# Designing a nanobody against a DUF427 protein

The target is a bacterial DUF427 domain-containing protein.

Target sequence: MKAIWNNKVIAQSNNTVLVQGNEYFPPDSILKEYFSMTELHTTCPLKGVASYYNINVDGDENLEGAWFYPNPKPGYENISNYVAFWNGIKIEHD

Starting nanobody, numbered sequentially along the chain: QVQLVESGGGLVQAEGSLRLSCLVSGDTSNALQEGWYRQAPGKQREFVARIDRYGTLKYADSVRGRFTISKDNSKKTLYLQMGSLQPEDTAVYYCRLDGPDGYWGQGTQVTVSS

A model of the two together, with the target as the first chain:
Amino acid sequence: MKAIWNNKVIAQSNNTVLVQGNEYFPPDSILKEYFSMTELHTTCPLKGVASYYNINVDGDENLEGAWFYPNPKPGYENISNYVAFWNGIKIEHD
Amino acid sequence: QVQLVESGGGLVQAEGSLRLSCLVSGDTSNALQEGWYRQAPGKQREFVARIDRYGTLKYADSVRGRFTISKDNSKKTLYLQMGSLQPEDTAVYYCRLDGPDGYWGQGTQVTVSS
Repeated sequence: MKAIWNNKVIAQSNNTVLVQGNEYFPPDSILKEYFSMTELHTTCPLKGVASYYNINVDGDENLEGAWFYPNPKPGYENISNYVAFWNGIKIEHD
Repeated sequence: QVQLVESGGGLVQAEGSLRLSCLVSGDTSNALQEGWYRQAPGKQREFVARIDRYGTLKYADSVRGRFTISKDNSKKTLYLQMGSLQPEDTAVYYCRLDGPDGYWGQGTQVTVSS
């Protein structure tokens, strides 16, 4: 499984978890040089409070293009700190 | 519970105009982006236009200059003004709220005759 922004692989893992239609990547599988923290938080009634990364690949920014749950609600512990993508970030299946 | 209801579709002649509306109800605190997609018969659903949480607009190249997306937060309504319509614009048009939790409307048919 690969996540791609601006023709660059920004995360890659064979150990992603599919939850509610989103592939969640292990936190050690992201290429951290492309990611920066944001102050955006949103609340999902089922999963808890999401935190967001900005993604920057060679100056091409995708604002809030990734989310993760640092403290997910019960039932979702298996995606704690796992990173999911939206906003035009491509997910390629191997 | 979030609901999206599109309206304003119909039959129009080529070079005509239509305005689509999407009425949004429910808790949308997880929505980071609002937009329009369309699906022509036998084709995959494709992006048309969006507004992000910063107010930045984006359009598909095929509709740029002809379509305008806008919203009225007091009416909880997303709009798509479609001008210079062509038969290739014939499709079911869907509104979407996007983010970690995504929502689709049921769609409204737009048919452009020559």

All structures and binding effects here are model predictions, and experiments might show something different.

1. R53Y is predicted to send binding sharply down. In the starting design, which serves as the parent sequence, the binder's Arg53 in CDR2 lies against the target's Leu40 and forms a salt bridge with its Glu64. The mutant cannot be placed reliably on the target. Tyrosine can cover a hydrophobic side chain but carries no charge, so leaving Glu64 without a positive partner may be the cost.

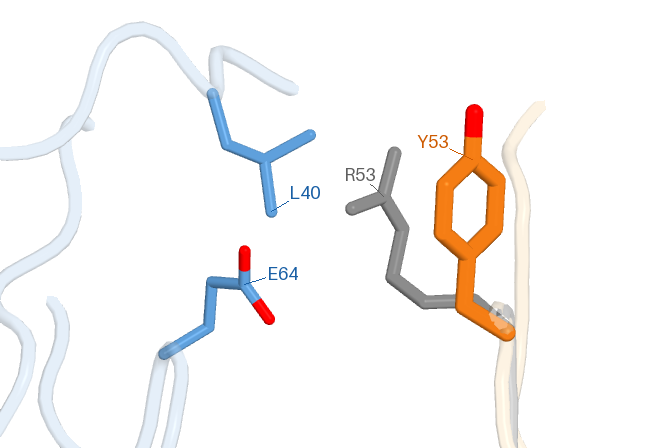
R53Y laid onto the parent's pose near target Leu40 and Glu64, with the old side chain gray, the new one orange and target residues blue. Only one of the repeated predictions is pictured each time, with dashes for its possible hydrogen bonds; the text counts only contacts that most of the models share.

2. Against the parent sequence, D101G is predicted to make a poorer binder. Asp101, in CDR3, forms a salt bridge with the target's Lys47, and with glycine there the pose becomes uncertain. Glycine both removes a polar side chain and loosens the backbone, and either could matter.

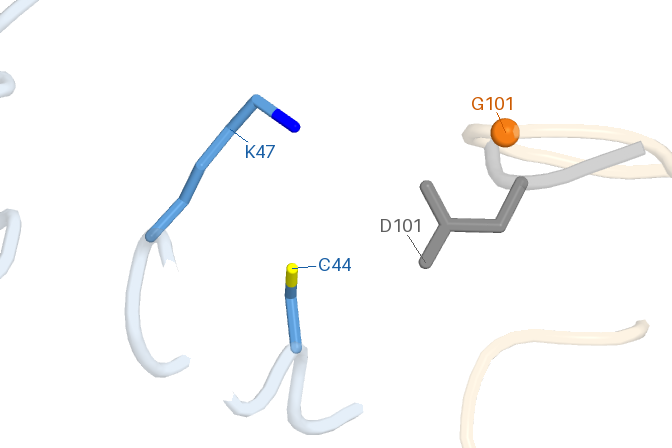
D101G, shown with target Cys44 and Lys47.

3. The L32I+R53I mutant's affinity probably sinks far below the parent's. Leu32, in CDR1, nestles against a hydrophobic patch formed by the target's Leu40, Tyr52 and Trp86. Isoleucine there branches closer to the backbone, while at position 53 it gives up the charge that pairs with target Glu64. No dependable pose emerges, and the loss cannot be divided between the two changes.

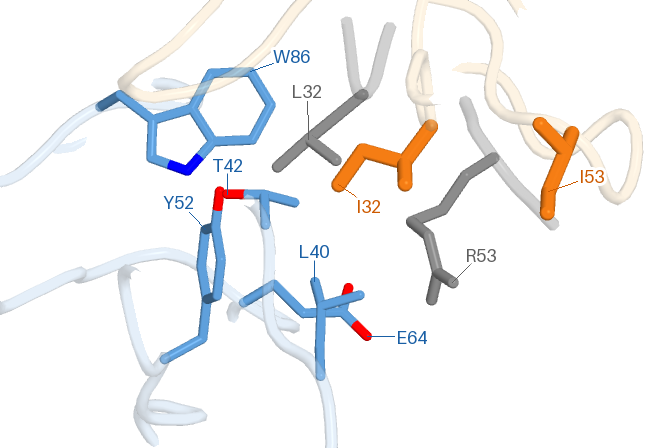
L32I+R53I, shown with target Leu40, Thr42, Tyr52, Glu64 and Trp86.

4. The computed effect of D98G+G99Y on binding is a reduction. Both positions are in CDR3, where Asp98 rests against the target's Trp86 and Gly99 only grazes it. The mutant strips away one side chain and adds a bulky one next door, and its placement is unresolved. Lost contact, crowding or a reshaped loop could each be responsible.

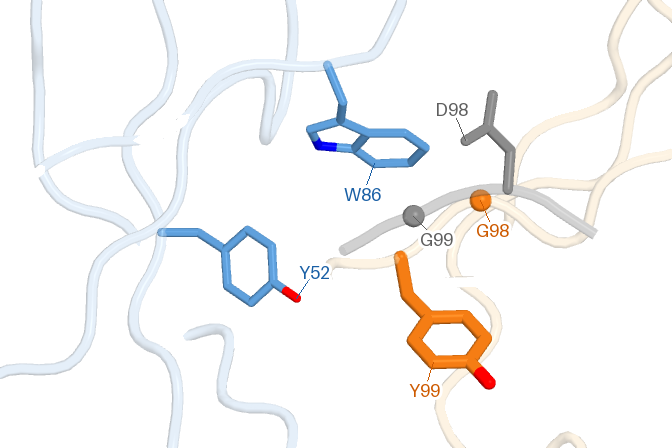
D98G+G99Y, shown with target Tyr52 and Trp86.

5. With L32F, predicted binding goes down. Phenylalanine might seem a natural partner for the target's Leu40, Tyr52 and Trp86, yet the model no longer settles on a pose. Since the side chain stays hydrophobic, the likely issue is shape: a broad, rigid ring may not fit where leucine does.

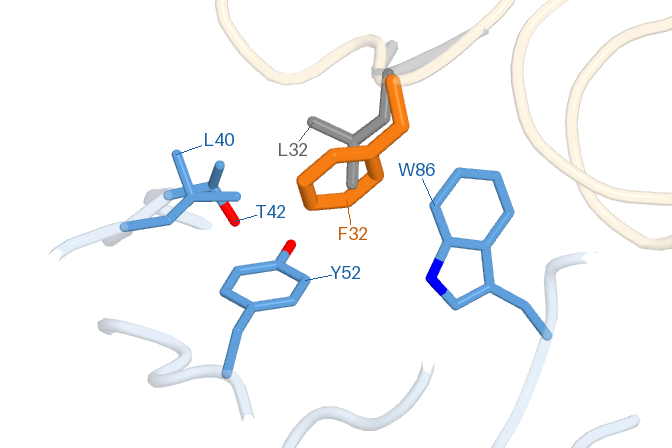
L32F laid onto the parent's pose, with target Leu40, Thr42, Tyr52 and Trp86.

6. Q33P is expected to leave the nanobody a weaker binder than its parent. Gln33, in CDR1, leans on the target's Trp86, and the proline mutant has no trustworthy placement. Proline lacks glutamine's reach and constrains the backbone, which might also disturb the binder's neighboring Leu32.

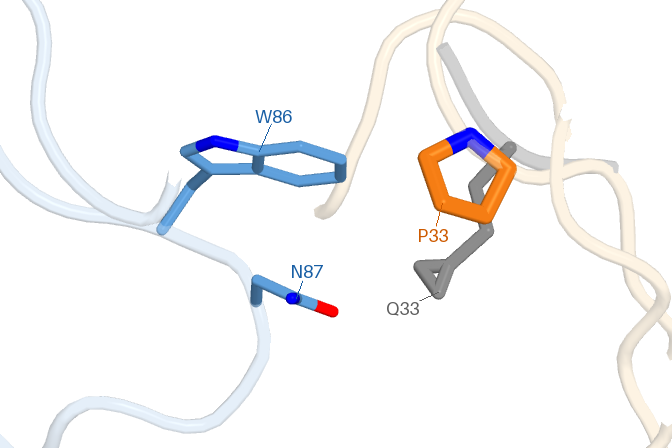
Q33P laid onto the parent's pose, with target Trp86 and Asn87.

7. The P100I mutant's affinity probably stays level with the parent's. Pro100, in CDR3, sits against the target's Tyr52 and Trp67, and isoleucine covers the same aromatic pair. Elsewhere, the binder's Asn30 gains contact with target Thr42, while its Asp101 loses the salt bridge to Lys47. This suggests that neither the proline ring nor that salt bridge is indispensable. The parent keeps Pro100.

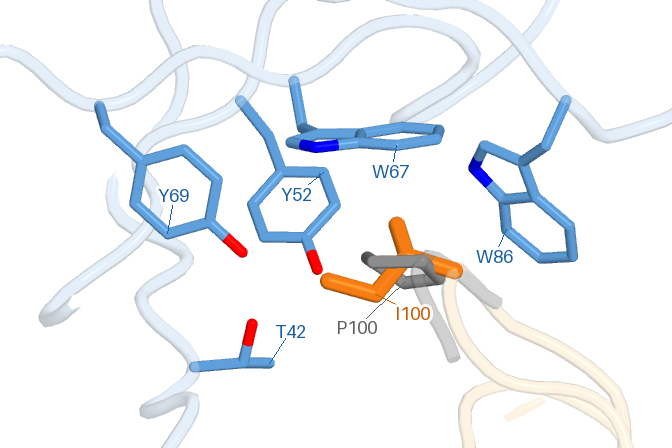
P100I, shown with target Thr42, Tyr52, Trp67, Tyr69 and Trp86.

8. The modelled effect of N30T on binding is an improvement. Asn30, in CDR1, only skims the target strand running through Thr42, Thr43 and Cys44. Threonine settles against Cys44, and the binder's adjacent Ser29 gains a hydrogen bond to the backbone of target Thr43. Its compact, methyl-bearing side chain plausibly seats the loop more snugly along the strand. N30T becomes part of the parent sequence.

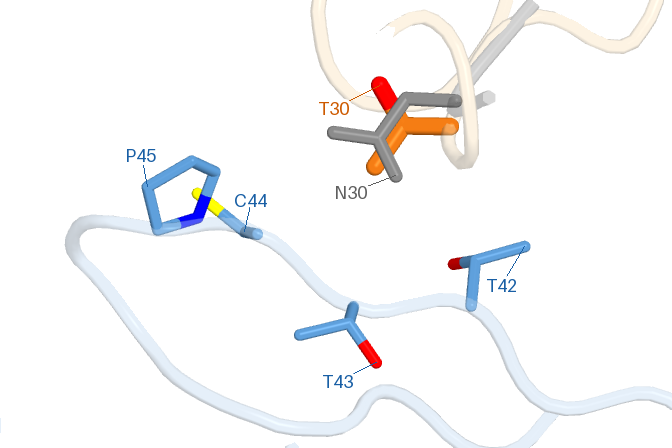
N30T, shown with target Thr42, Thr43, Cys44 and Pro45.

9. With P100Q, predicted binding goes up. In the current parent, Pro100 touches the target's Tyr52 and Trp67 and makes a backbone hydrogen bond to its Asn22. Glutamine keeps that bond, lies against Trp67 and Tyr69, and hydrogen-bonds to Tyr52, Trp67 and Tyr69. These aromatic residues carry hydroxyl or NH groups, which an amide can engage and proline or isoleucine side chains cannot, and this likely explains the gain. Elsewhere, binder Asp27 picks up contact with target Pro45, and binder Tyr54 loses contact with target Leu63. P100Q is carried forward.

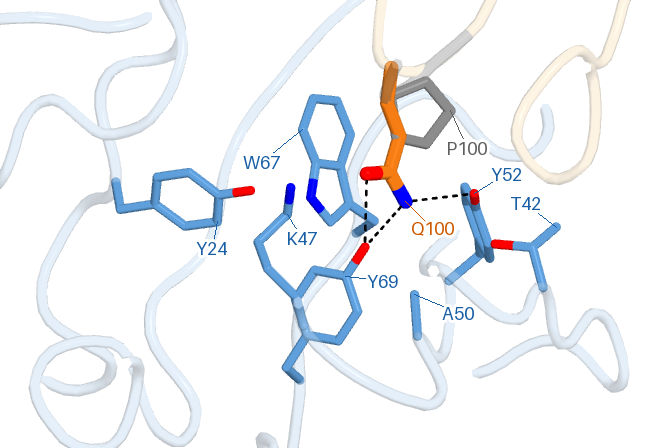
P100Q, shown with target Tyr24, Thr42, Lys47, Ala50, Tyr52, Trp67 and Tyr69.

10. Against this new parent, Q100Y is predicted to make a much poorer binder. The hydrogen bonds from Gln100 to the target's Tyr52, Trp67 and Tyr69 give way to a complex the model cannot pin down. Tyrosine has a polar tip too, but it sits on a large ring that probably cannot fit the space or reach the same partners.

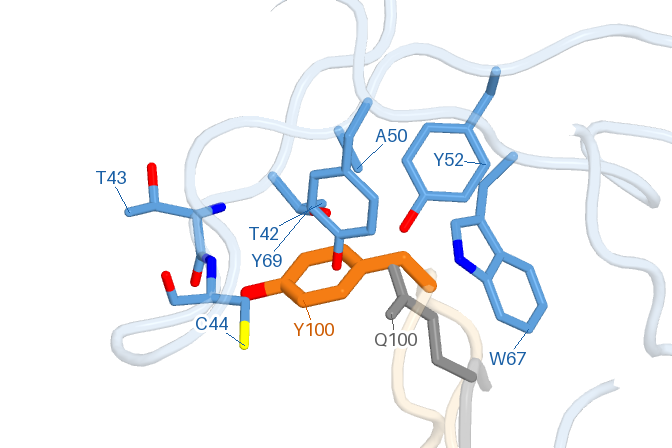
Q100Y, shown with target Thr42, Thr43, Cys44, Ala50, Tyr52, Trp67 and Tyr69.

11. The G99E mutant's affinity probably falls well below the parent's. The binder's Gly99 has only glancing contact with target Trp86, so the old contacts explain little, and the mutant yields no reliable pose. CDR3 may need glycine's flexibility or small size here. Glutamate also adds negative charge to a loop that already holds Asp98 and Asp101.

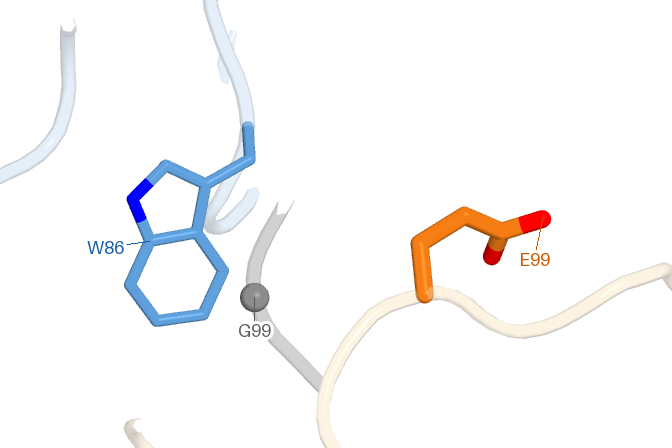
G99E laid onto the parent's pose, with target Trp86.

12. The predicted effect of D27W on binding is a large reduction. Asp27, in CDR1, touches the target's Pro45. Tryptophan often stacks well on proline, but here the binding arrangement becomes uncertain. The big ring may crowd the site or shift the stretch of CDR1 that carries Ser29 and Thr30.

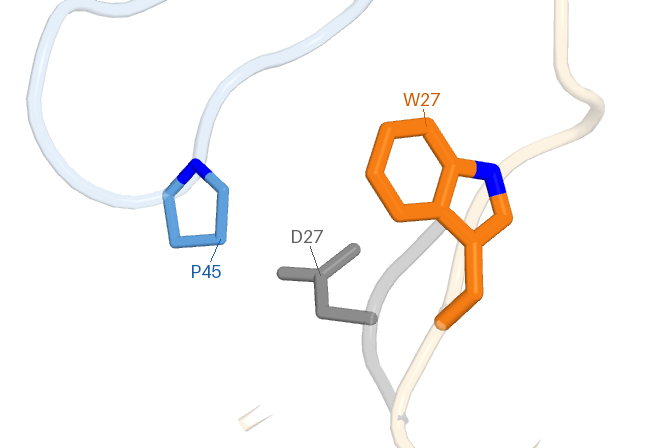
D27W laid onto the parent's pose, with target Pro45.

13. With Q100H, computed binding drops steeply. Like glutamine, histidine can donate and accept hydrogen bonds, yet it gives no convincing pose against the target's Tyr52, Trp67 and Tyr69. Taken with Q100Y, this suggests that polarity is not enough, and that the site suits a slender, flexible side chain better than an aromatic ring.

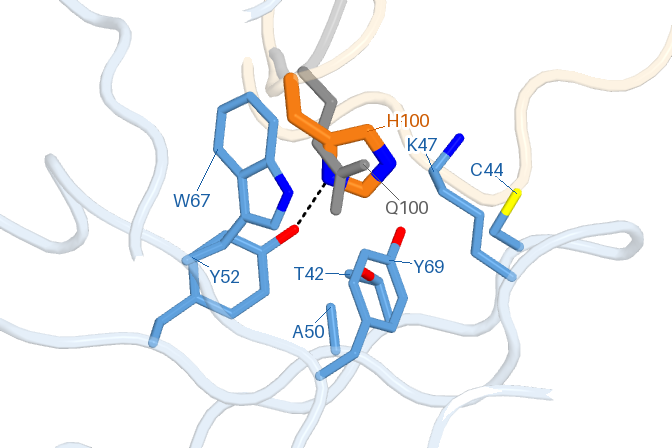
Q100H, shown with target Thr42, Cys44, Lys47, Ala50, Tyr52, Trp67 and Tyr69.

14. T30I+L32G is expected to leave the nanobody far weaker than its parent. Isoleucine replaces the threonine beside target Cys44 with something larger and wholly nonpolar. Glycine removes the side chain that meets the target's Leu40, Tyr52 and Trp86. The model finds no clear placement, and although emptying that hydrophobic contact is a plausible cause, neither change is tested alone.

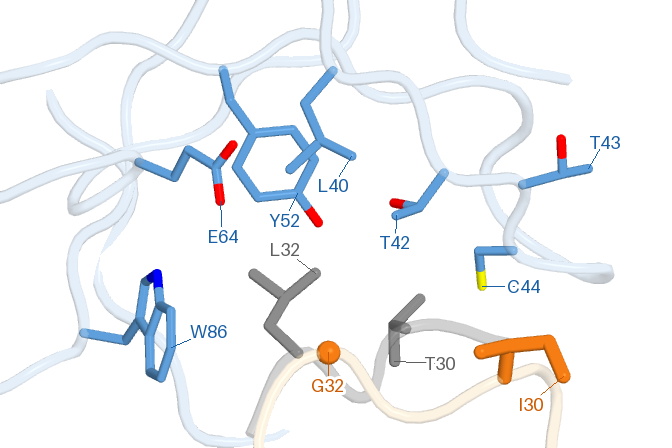
T30I+L32G laid onto the parent's pose, with target Leu40, Thr42, Thr43, Cys44, Tyr52, Glu64 and Trp86.

15. The R53Y+Y54R mutant's affinity probably rises above the parent's. By this point, the parent's Arg53 touches target Leu40 but no longer bridges to Glu64, while its Tyr54 lies against Glu64 and hydrogen-bonds to it. After the swap, Tyr53 contacts both Leu40 and Glu64 and hydrogen-bonds to the latter, and Arg54 supplies a salt bridge to Glu64. The contrast with R53Y alone suggests that tyrosine works at 53 when a positive charge remains nearby, though that earlier mutant also lacked Thr30 and Gln100. Both changes join the parent sequence.

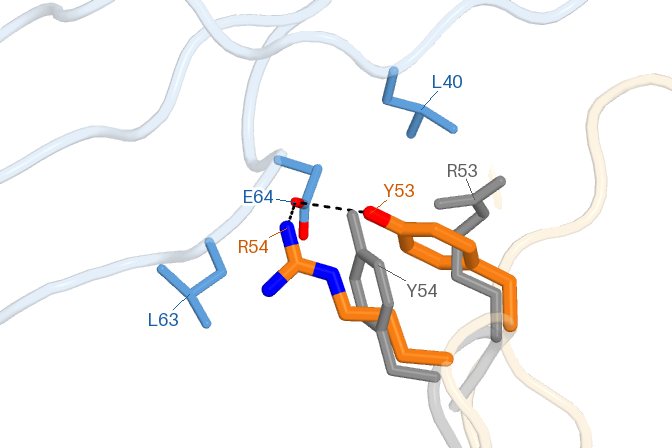
R53Y+Y54R, shown with target Leu40, Leu63 and Glu64.

16. The modelled effect of S29A+L32V on binding is a large reduction. Without serine's hydroxyl, binder position 29 loses its hydrogen bond to the backbone of target Thr43 and merely brushes Thr42 and Thr43. Val32 still reaches the target's Leu40, Tyr52 and Trp86, though a shorter side chain may fill the space less well. The binder's Asp101 also loses a hydrogen bond that it makes to target Asn22 in the parent. Either change, or both, could account for the drop.

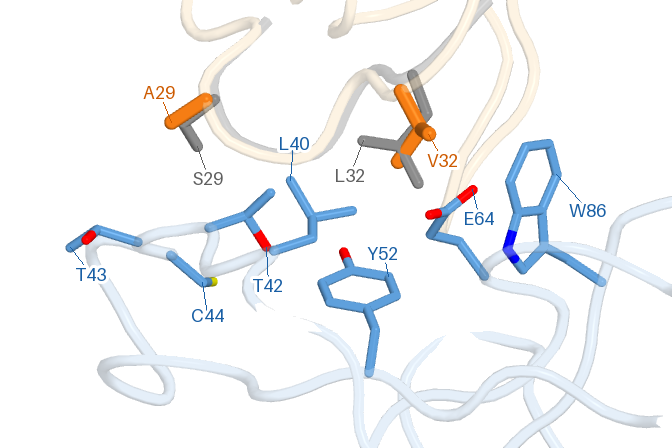
S29A+L32V, shown with target Leu40, Thr42, Thr43, Cys44, Tyr52, Glu64 and Trp86.

17. With L32P+D98Y, predicted binding falls a long way. The binder's Leu32 and Asp98 both contact target Trp86, so this mutant alters that region from CDR1 and CDR3 at once. Proline shortens and stiffens one position while tyrosine adds bulk at the other. The pose is too uncertain to show which matters more.

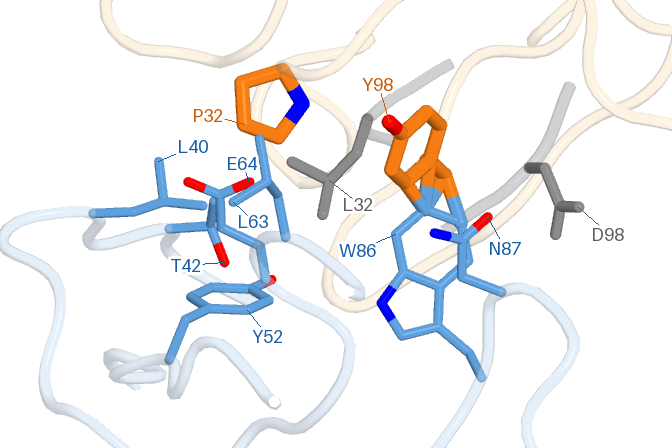
L32P+D98Y, shown with target Leu40, Thr42, Tyr52, Leu63, Glu64, Trp86 and Asn87.

18. Against the parent sequence, S29I+Y53R is predicted to make a poorer binder. Ile29 lies against target Thr43 but cannot make serine's hydrogen bond. Arg53 keeps contact with target Leu40 and trades tyrosine's hydrogen bond to Glu64 for a salt bridge, while the binder's Arg54 gains contact with target Leu63. Meanwhile, the binder's Asp27, Thr30 and Asp101 lose their respective contacts with target Pro45, Cys44 and Asn22. That pattern hints that CDR1 has slipped along the target's surface, but the two changes are not separated.

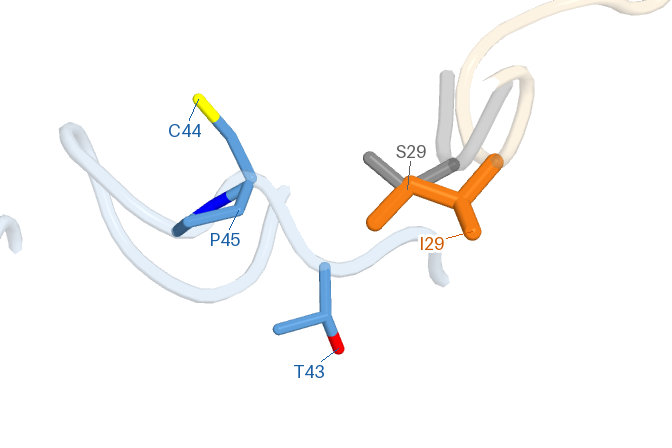
S29I, shown with target Thr43, Cys44 and Pro45.

The best design overall is mutant 15, which carries N30T+R53Y+Y54R+P100Q. It is predicted to bind far better than the starting nanobody, and its interface is modelled with confidence.

Final sequence: QVQLVESGGGLVQAEGSLRLSCLVSGDTSTALQEGWYRQAPGKQREFVARIDYRGTLKYADSVRGRFTISKDNSKKTLYLQMGSLQPEDTAVYYCRLDGQDGYWGQGTQVTVSS

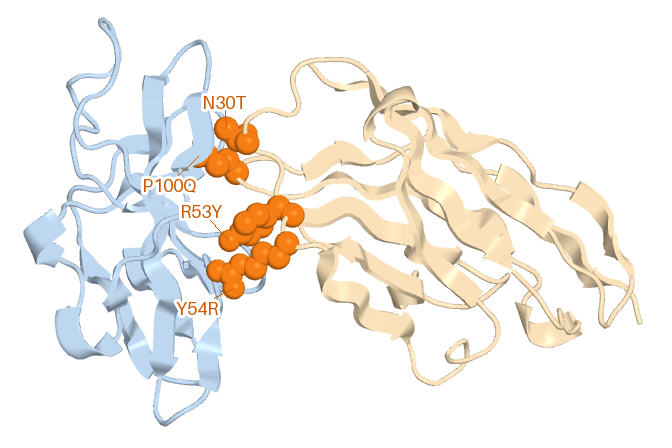
The final complex, with the target pale blue, the binder pale orange and the side chains that differ from the start as orange spheres.

So what does this target want from a binder? In CDR1, the predictions favor small residues along the target's Thr43 to Pro45: Ser29 to hydrogen-bond with the backbone, Thr30 against Cys44, and Asp27 beside Pro45. They favor leucine at binder position 32 for the patch of Leu40, Tyr52 and Trp86. The binder's Gln33 and Asp98 also contact Trp86, and in the final design Gln33 hydrogen-bonds to target Asn87.

In CDR2, they favor Tyr53 and Arg54 together, with the ring covering target Leu40 and the pair giving Glu64 a hydrogen bond and a positive charge. In CDR3, they favor a flexible amide, Gln100, among the polar groups of the target's Tyr52, Trp67 and Tyr69, flanked by Gly99 and by an Asp101 that hydrogen-bonds to target Asn22.

The predictions argue against aromatic rings at binder positions 27, 32 and 100, proline at 33, glutamate at 99, glycine at 101, and leaving target Glu64 with no positive residue nearby. Every mutant that replaces Ser29, Leu32 or Asp98 is also predicted to bind worse, although most of that evidence comes from paired changes.